Scientist: The target is the RNA-binding protein BPUM_0095 from Bacillus pumilus: MSYDKVSQAQSIIIGTKQTVKALKRDSVKEIVVAKDADPALTASVTKLAQEKGVDILVVDSMKKLGKACGIEVGAAAVAIML

The starting antibody Fv, numbered sequentially along each chain, is: VH: QVQLQESGPGLVKPSETLSLTCTVSGFSISDYNLHWVRQAPGKGLEWLGVIWPITTPKYNTPFTSRLTISVDTSKNQFSLKLSSVTAADTAVYYCARSFDRVLDHWGQGTLVTVSS VL: EIVLTQSPDFQSVTPKEKVTITCRASQSVKILLHWYQQKPDQSPKLLIKHASTLESGIPSRFSGSGSGTDFTLTINSLEAEDAATYYCQQNKRAQQTFGQGTKLEIK

Modelled complex:
Amino acid sequence: MSYDKVSQAQSIIIGTKQTVKALKRDSVKEIVVAKDADPALTASVTKLAQEKGVDILVVDSMKKLGKACGIEVGAAAVAIML
Amino acid sequence: QVQLQESGPGLVKPSETLSLTCTVSGFSISDYNLHWVRQAPGKGLEWLGVIWPITTPKYNTPFTSRLTISVDTSKNQFSLKLSSVTAADTAVYYCARSFDRVLDHWGQGTLVTVSS
Amino acid sequence: EIVLTQSPDFQSVTPKEKVTITCRASQSVKILLHWYQQKPDQSPKLLIKHASTLESGIPSRFSGSGSGTDFTLTINSLEAEDAATYYCQQNKRAQQTFGQGTKLEIK
């Protein structure tokens, strides 16, 4: 699972809106999306990642993804930076 | 260890459909982005398309009307179908995995010849 | 479409020489330019990712540089086993492209 890639990353951006901004700047290596997130919340992130040729990694839990980021709340999307 | 292996018929008649399967081991295809790339004899590499775990595939523009990439997660396989082939589609076909935004592992490649 | 143009198409080289291969993009790809080596009858192998990052297991005689539109792959002391075709590749856009290739042969 890609949780370790998030927790071990040198630089991450947390959240769907911030991930979209990072994608537009072409500064993203991969995004990580939680499967239990509402697809409406993550659709713009995944669509833009596809358009940019950015890898999309999927994990099963917003709660675990938030923990991997070191935050007390869940995360729907995270960007792993270049 | 990560491995990818292409399989399918080596000879396809013109106007028919070229069909290949990539069988992978050492990782789950549901976790990674998966690509097809081809190389005509004596020529360079040509990217064909990619499929993501949760979205639809993206194809190289000239191929959008003829190319289908699909997955079978239960078999840990993904496939390529290219319709209406001509001699110009004769090539070695590679499957590859994307990691760190690069194609880090490639299959061995399989030659497909389009001939009458 | 982003076109990648490599130079030279072919080079005959002597072992221990420094070899430089260039890749020019038709528009900026920032650092999203990668280099692959393909030996005869083999699959491509990743050498350099993100313009300058050496892939694990690749000898340190290989290096990459550049950003934007102009990129260089350097082999600082060529070995006979480096005879191969080298491709640059960009994925700044979903439609990915390769350069036409640069073939190195040993004199």

All structures and effects on binding here are computed, not measured.

The first variant is VH T56->S + S98->I. The T56 backbone hydrogen-bonds to target Q50, and S98 to target D55. Does binding drop?

Colleague: Yes, it's predicted to drop, and no reliable pose emerges. Isoleucine lacks the hydroxyl that suits target D55, but either change could be responsible.

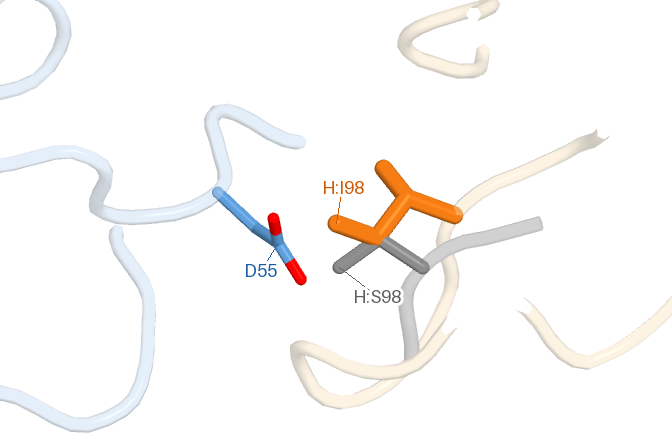
VH S98->I beside target D55, with the old side chain gray, the new one orange and target residues blue. In every panel, a dashed line is a polar contact in that particular model; a bond that most other predictions lack is treated as absent in the text.

Scientist: VH R101 hydrogen-bonds to the backbone of target V28 and K52, lies against K29 and V54, and bonds to D55 through its own backbone. VL L32 touches target L82. Is VH R101->E + VL L32->F likely to be stickier?

Colleague: No, likely less sticky, with no clear placement. Glutamate can't donate hydrogen bonds to backbone carbonyls as arginine does, though the phenylalanine may contribute.

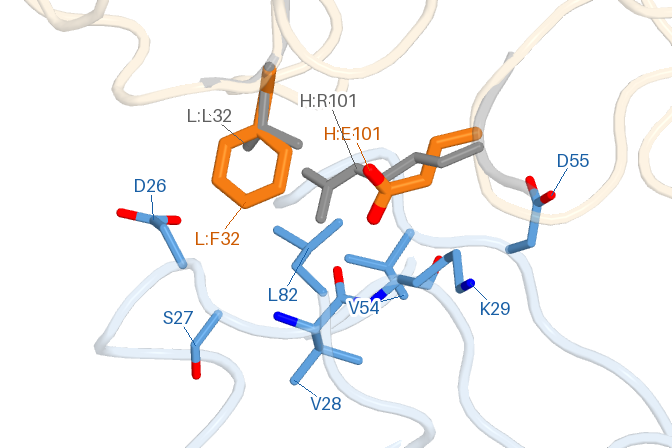
VH R101->E + VL L32->F overlaid on the earlier pose, near target V28, K29, D55 and L82.

Scientist: Would VH R101->D + VL H50->M help or hurt? That replaces the same arginine and a histidine resting on target K29 and L82.

Colleague: Hurt, by prediction, and the pose is uncertain. Aspartate is short and brings negative charge near target D55, but its effect can't be separated from methionine's.

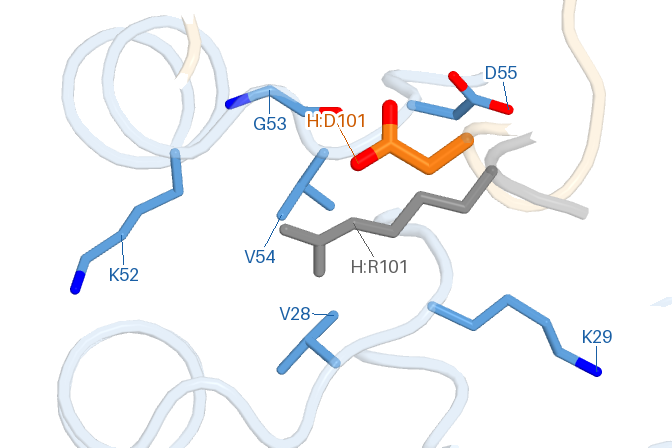
VH R101->D overlaid on the earlier pose, near target V28, K52 and D55.

Scientist: What happens to binding with VH T56->Y, at the backbone bond to target Q50?

Colleague: It likely goes down. Without a dependable structure, I can only suggest that the ring fits this spot poorly.

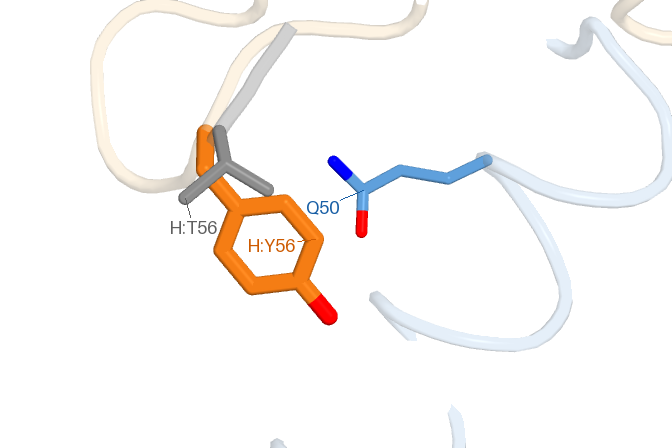
VH T56->Y beside target Q50.

Scientist: VL N91 only grazes target K52 and G53. Judge VL N91->F: does binding drop?

Colleague: Yes, predicted binding falls, with no settled pose. A light contact may still leave too little room for a ring.

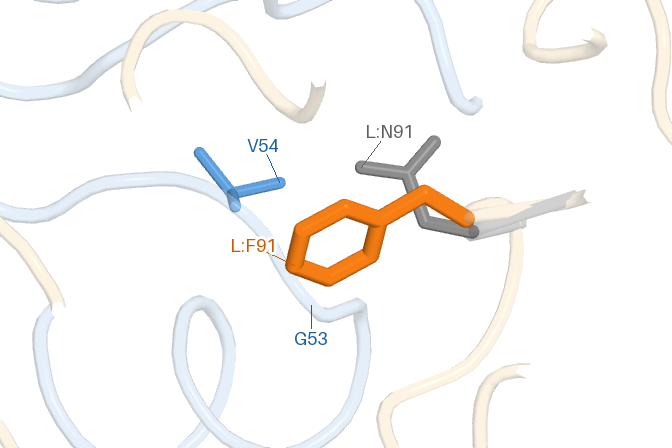
VL N91->F overlaid on the earlier pose, near target G53 and V54.

Scientist: VH N33 sits against target D55 and hydrogen-bonds to the I56 backbone. Is VH N33->K likely to be stickier?

Colleague: No, likely less sticky, and the complex can't be modelled confidently. Lysine complements target D55 in charge but is probably too long here.

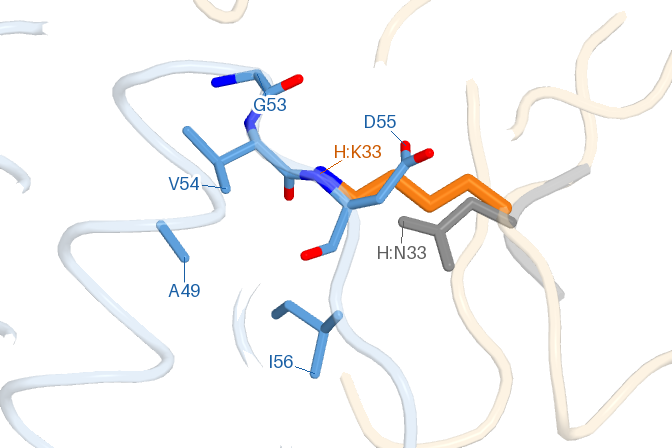
VH N33->K overlaid on the earlier pose, near target V54, D55 and I56.

Scientist: Would VH R101->W alone help or hurt, given arginine's bonds to target V28 and K52?

Colleague: It's expected to hurt, with no trustworthy pose. A rigid ring probably can't reproduce arginine's reach and hydrogen bonding.

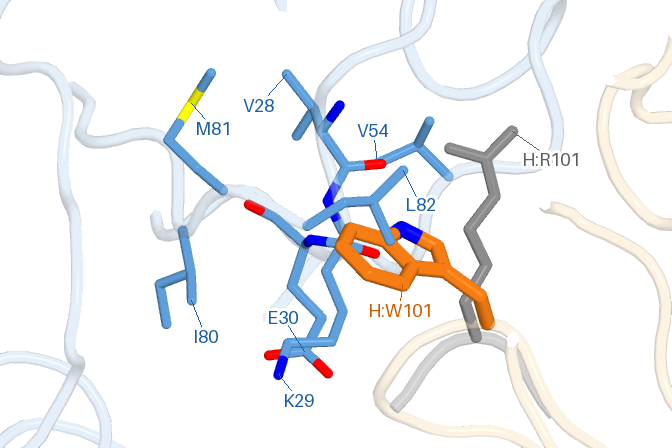
VH R101->W overlaid on the earlier pose, near target V28, K29 and V54.

Scientist: VH D100 forms a salt bridge with target K5 but sits near the like-charged E30. What happens with VH D100->K?

Colleague: Binding likely goes down, so the starting design remains our template. The placement is unclear, but target K5 and K29 may repel another lysine.

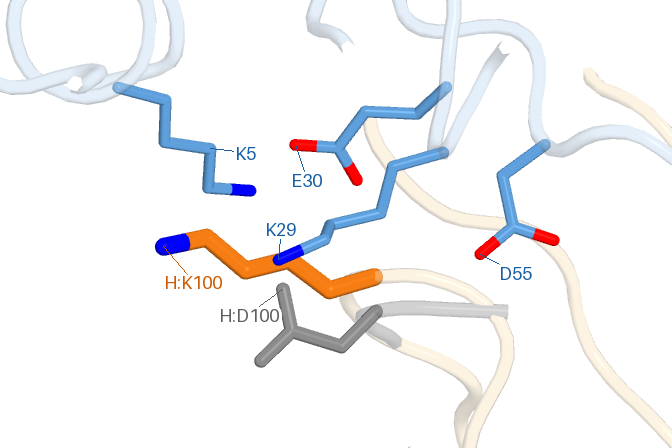
VH D100->K among target K5, K29, E30 and D55.

Scientist: Judge VH D31->S, where aspartate just brushes target L57: does binding drop?

Colleague: No, predicted binding climbs sharply, and this becomes the template. Serine lightly touches target I56, L57 and V58. Elsewhere, VL R93 gains a salt bridge with target D26 while approaching the like-charged K52. Removing a charge beside a hydrophobic strand may help, though these contacts hardly explain so large a gain.

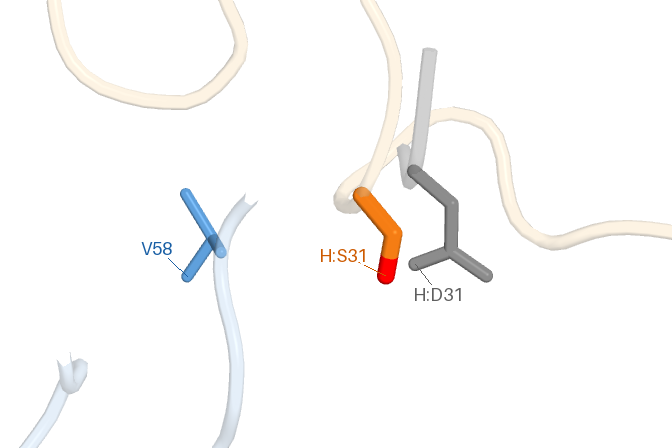
VH D31->S beside target V58.

Scientist: Is VH N33->T likely to make that template stickier? The asparagine still contacts target D55 and the I56 backbone.

Colleague: Yes, likely stickier, and it's carried forward. Threonine keeps those contacts. VH S31 now hydrogen-bonds to the target's V58 backbone and VH P53 meets target I56, although VH T55 loses a bond to target Q50. The compact side chain may let the loop settle closer.

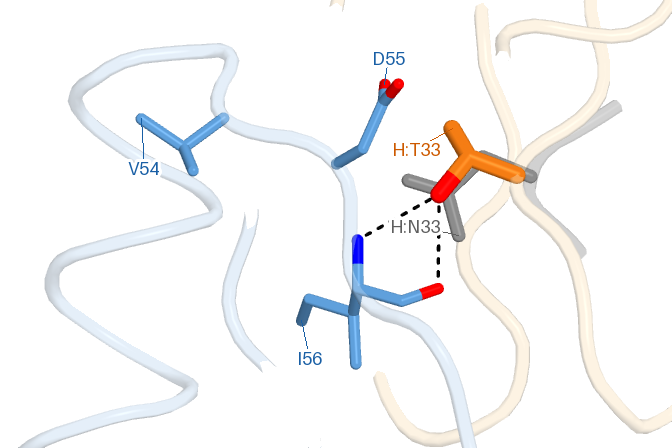
VH N33->T beside target V54, D55 and I56.

Scientist: Would VL R93->Y + A94->Y help or hurt? The arginine pairs with target D26, and the alanine skims target Q50 through G53.

Colleague: Neither, really, in the prediction, so the template stays. VL Y94 leans on target E51 and bonds to it backbone to backbone. The salt bridge disappears, as do contacts elsewhere with target K29, T46 and Q50, so gains and losses may cancel.

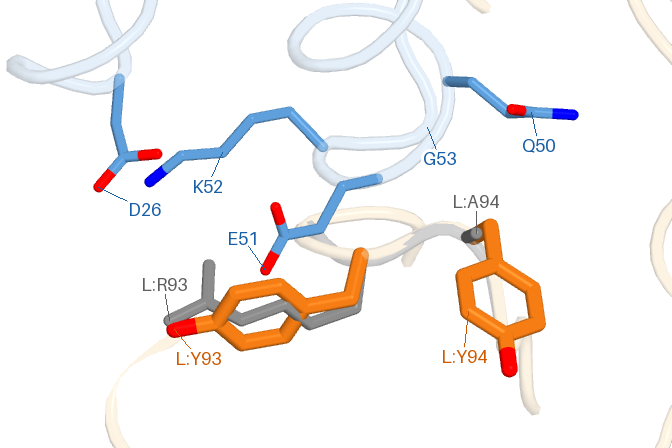
VL R93->Y + A94->Y near target D26, E51 and K52.

Scientist: VH W52 lies against target Q50 and I56 and hydrogen-bonds to the V54 backbone. What happens with VH W52->Y?

Colleague: Binding likely stays put, and the template keeps tryptophan. Tyrosine retains the packing without that hydrogen bond, while other contacts shuffle. The aromatic surface may matter more than the bond.

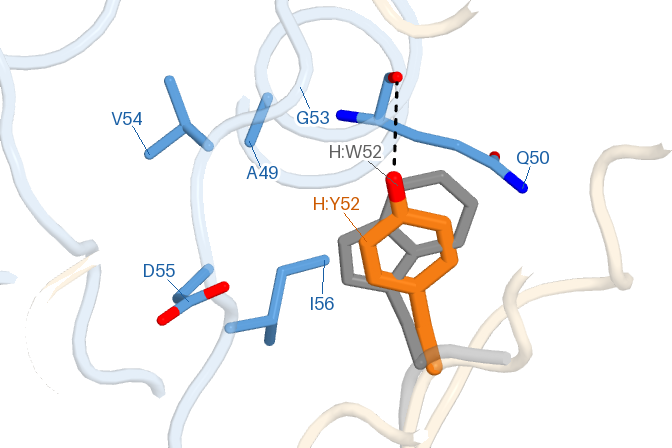
VH W52->Y beside target Q50, V54 and I56.

Scientist: VH V102 scarcely reaches target D55. Judge VH V102->I: does binding drop?

Colleague: No, it's predicted to hold steady, and valine stays. Isoleucine is just as peripheral, so its extra carbon probably adds little. VL H50 loses touch with target L82.

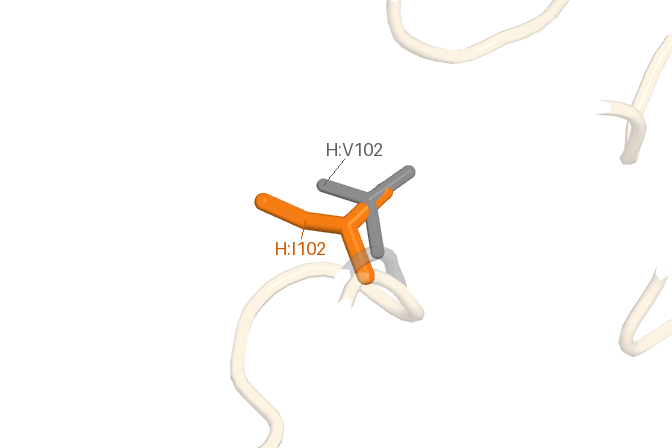
VH V102->I, with no target residue close enough to draw.

Scientist: VH I54 nestles against target V33, T46, I56 and V58. Is VH I54->L likely to be stickier?

Colleague: No, likely unchanged, so it isn't adopted. Leucine keeps the packing against target V33 and V58 only, suggesting this largely hydrophobic patch tolerates either shape.

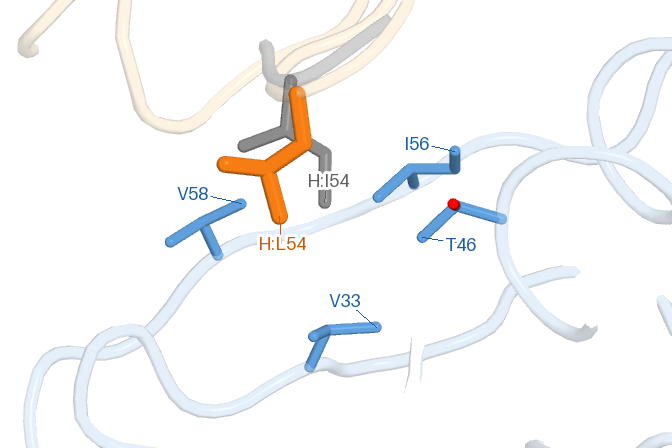
VH I54->L among target V33, T46, I56 and V58.

Scientist: Would VH T33->I help or hurt? The threonine touches target D55 and bonds to the I56 backbone.

Colleague: Hurt badly, by prediction, leaving no convincing pose. Isoleucine's side chain can't hydrogen-bond. Taken with asparagine and lysine, that suggests this position needs something both small and polar.

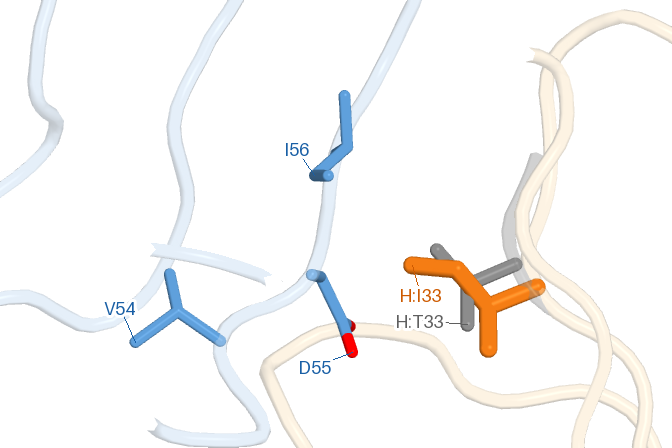
VH T33->I beside target V54, D55 and I56.

Scientist: What happens with VH D100->S + VL K92->Y? The aspartate pairs with target K5, touches K29 and bonds through its backbone to E30. The lysine lies against target D26 in a salt bridge.

Colleague: Binding likely goes up, and both changes join the template. VH S100 keeps the K29 and E30 contacts and adds a backbone bond to target D55, while VH Y32 settles against target K5. VL Y92 only brushes target D26 and K52. Relieving repulsion with target E30 may outweigh the lost salt bridges, but neither change is tested alone.

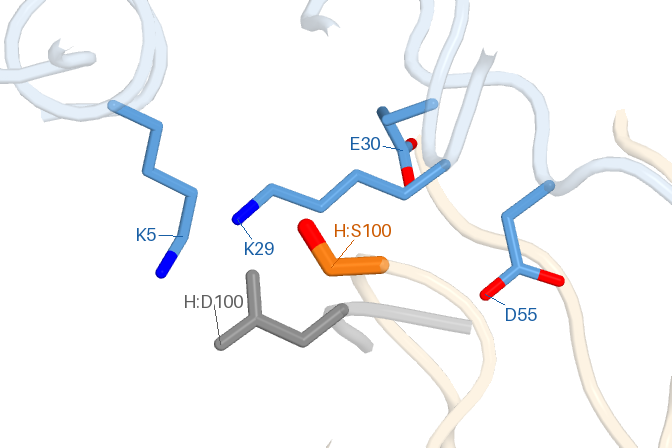
VH D100->S among target K5, K29, E30 and D55.

Scientist: Judge VH P53->N + F99->Y. Proline rests on target I56 and V58; phenylalanine touches target K5 and E30, with a backbone bond to D55. Does binding drop?

Colleague: Yes, it's predicted to drop steeply. Asparagine trades packing against target I56 for a bond to its backbone, and tyrosine loses target E30. VH Y32 slips off target K5, and VH T33 and W52 off target D55. Added polarity or lost proline rigidity could be responsible.

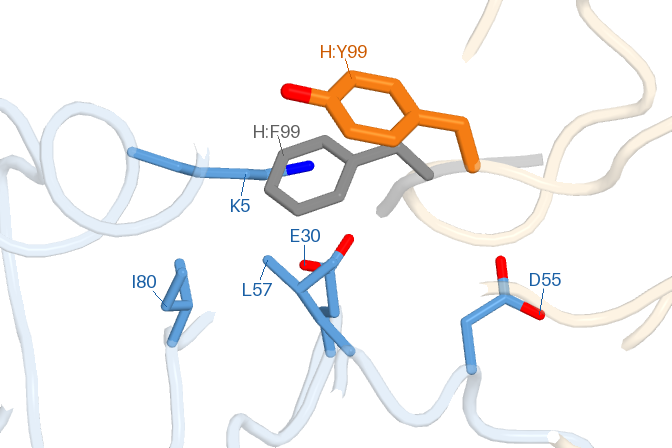
VH F99->Y near target K5, E30 and D55.

Scientist: Is VH V102->W, at that marginal contact with target D55, likely to be stickier?

Colleague: No, likely far less sticky. Tryptophan finds no lasting target contact, and VH Y32 loses target K5, though VH S100 gains a bond to target E30. Since isoleucine is tolerated, the much larger ring may distort the loop.

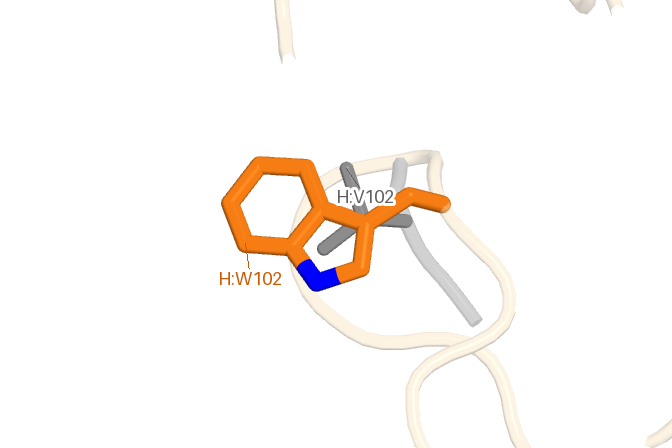
VH V102->W, with no target residue near enough to show.

Scientist: Which design comes out best overall?

Colleague: The one with VH D31->S + VH N33->T + VH D100->S + VL K92->Y, predicted to bind far better than the start: VH: QVQLQESGPGLVKPSETLSLTCTVSGFSISSYTLHWVRQAPGKGLEWLGVIWPITTPKYNTPFTSRLTISVDTSKNQFSLKLSSVTAADTAVYYCARSFSRVLDHWGQGTLVTVSS VL: EIVLTQSPDFQSVTPKEKVTITCRASQSVKILLHWYQQKPDQSPKLLIKHASTLESGIPSRFSGSGSGTDFTLTINSLEAEDAATYYCQQNYRAQQTFGQGTKLEIK

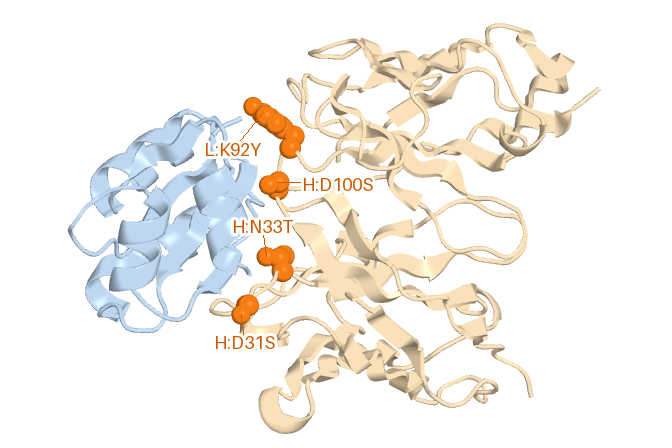
The final complex, with the target pale blue, the binder pale orange and side chains that differ from the start as orange spheres.

Scientist: So what does this target want from a binder?

Colleague: The predictions favor hydrogen bonds and close packing along target V54 through V58. That means small polar residues at VH 31 and 33, an aromatic at VH 52, probably proline at VH 53, and isoleucine or leucine at VH 54. VH S98 through R101 gather around target D55, with arginine also reaching the backbone of target V28 and K52. Serine at VH 100 appears to suit the mixed charges nearby, at least alongside VL Y92.

They argue against replacing VH R101, against aspartate at VH 31, lysine at VH 33 or 100 and isoleucine at VH 33, and against large rings at VH 56, VH 102 or VL 91.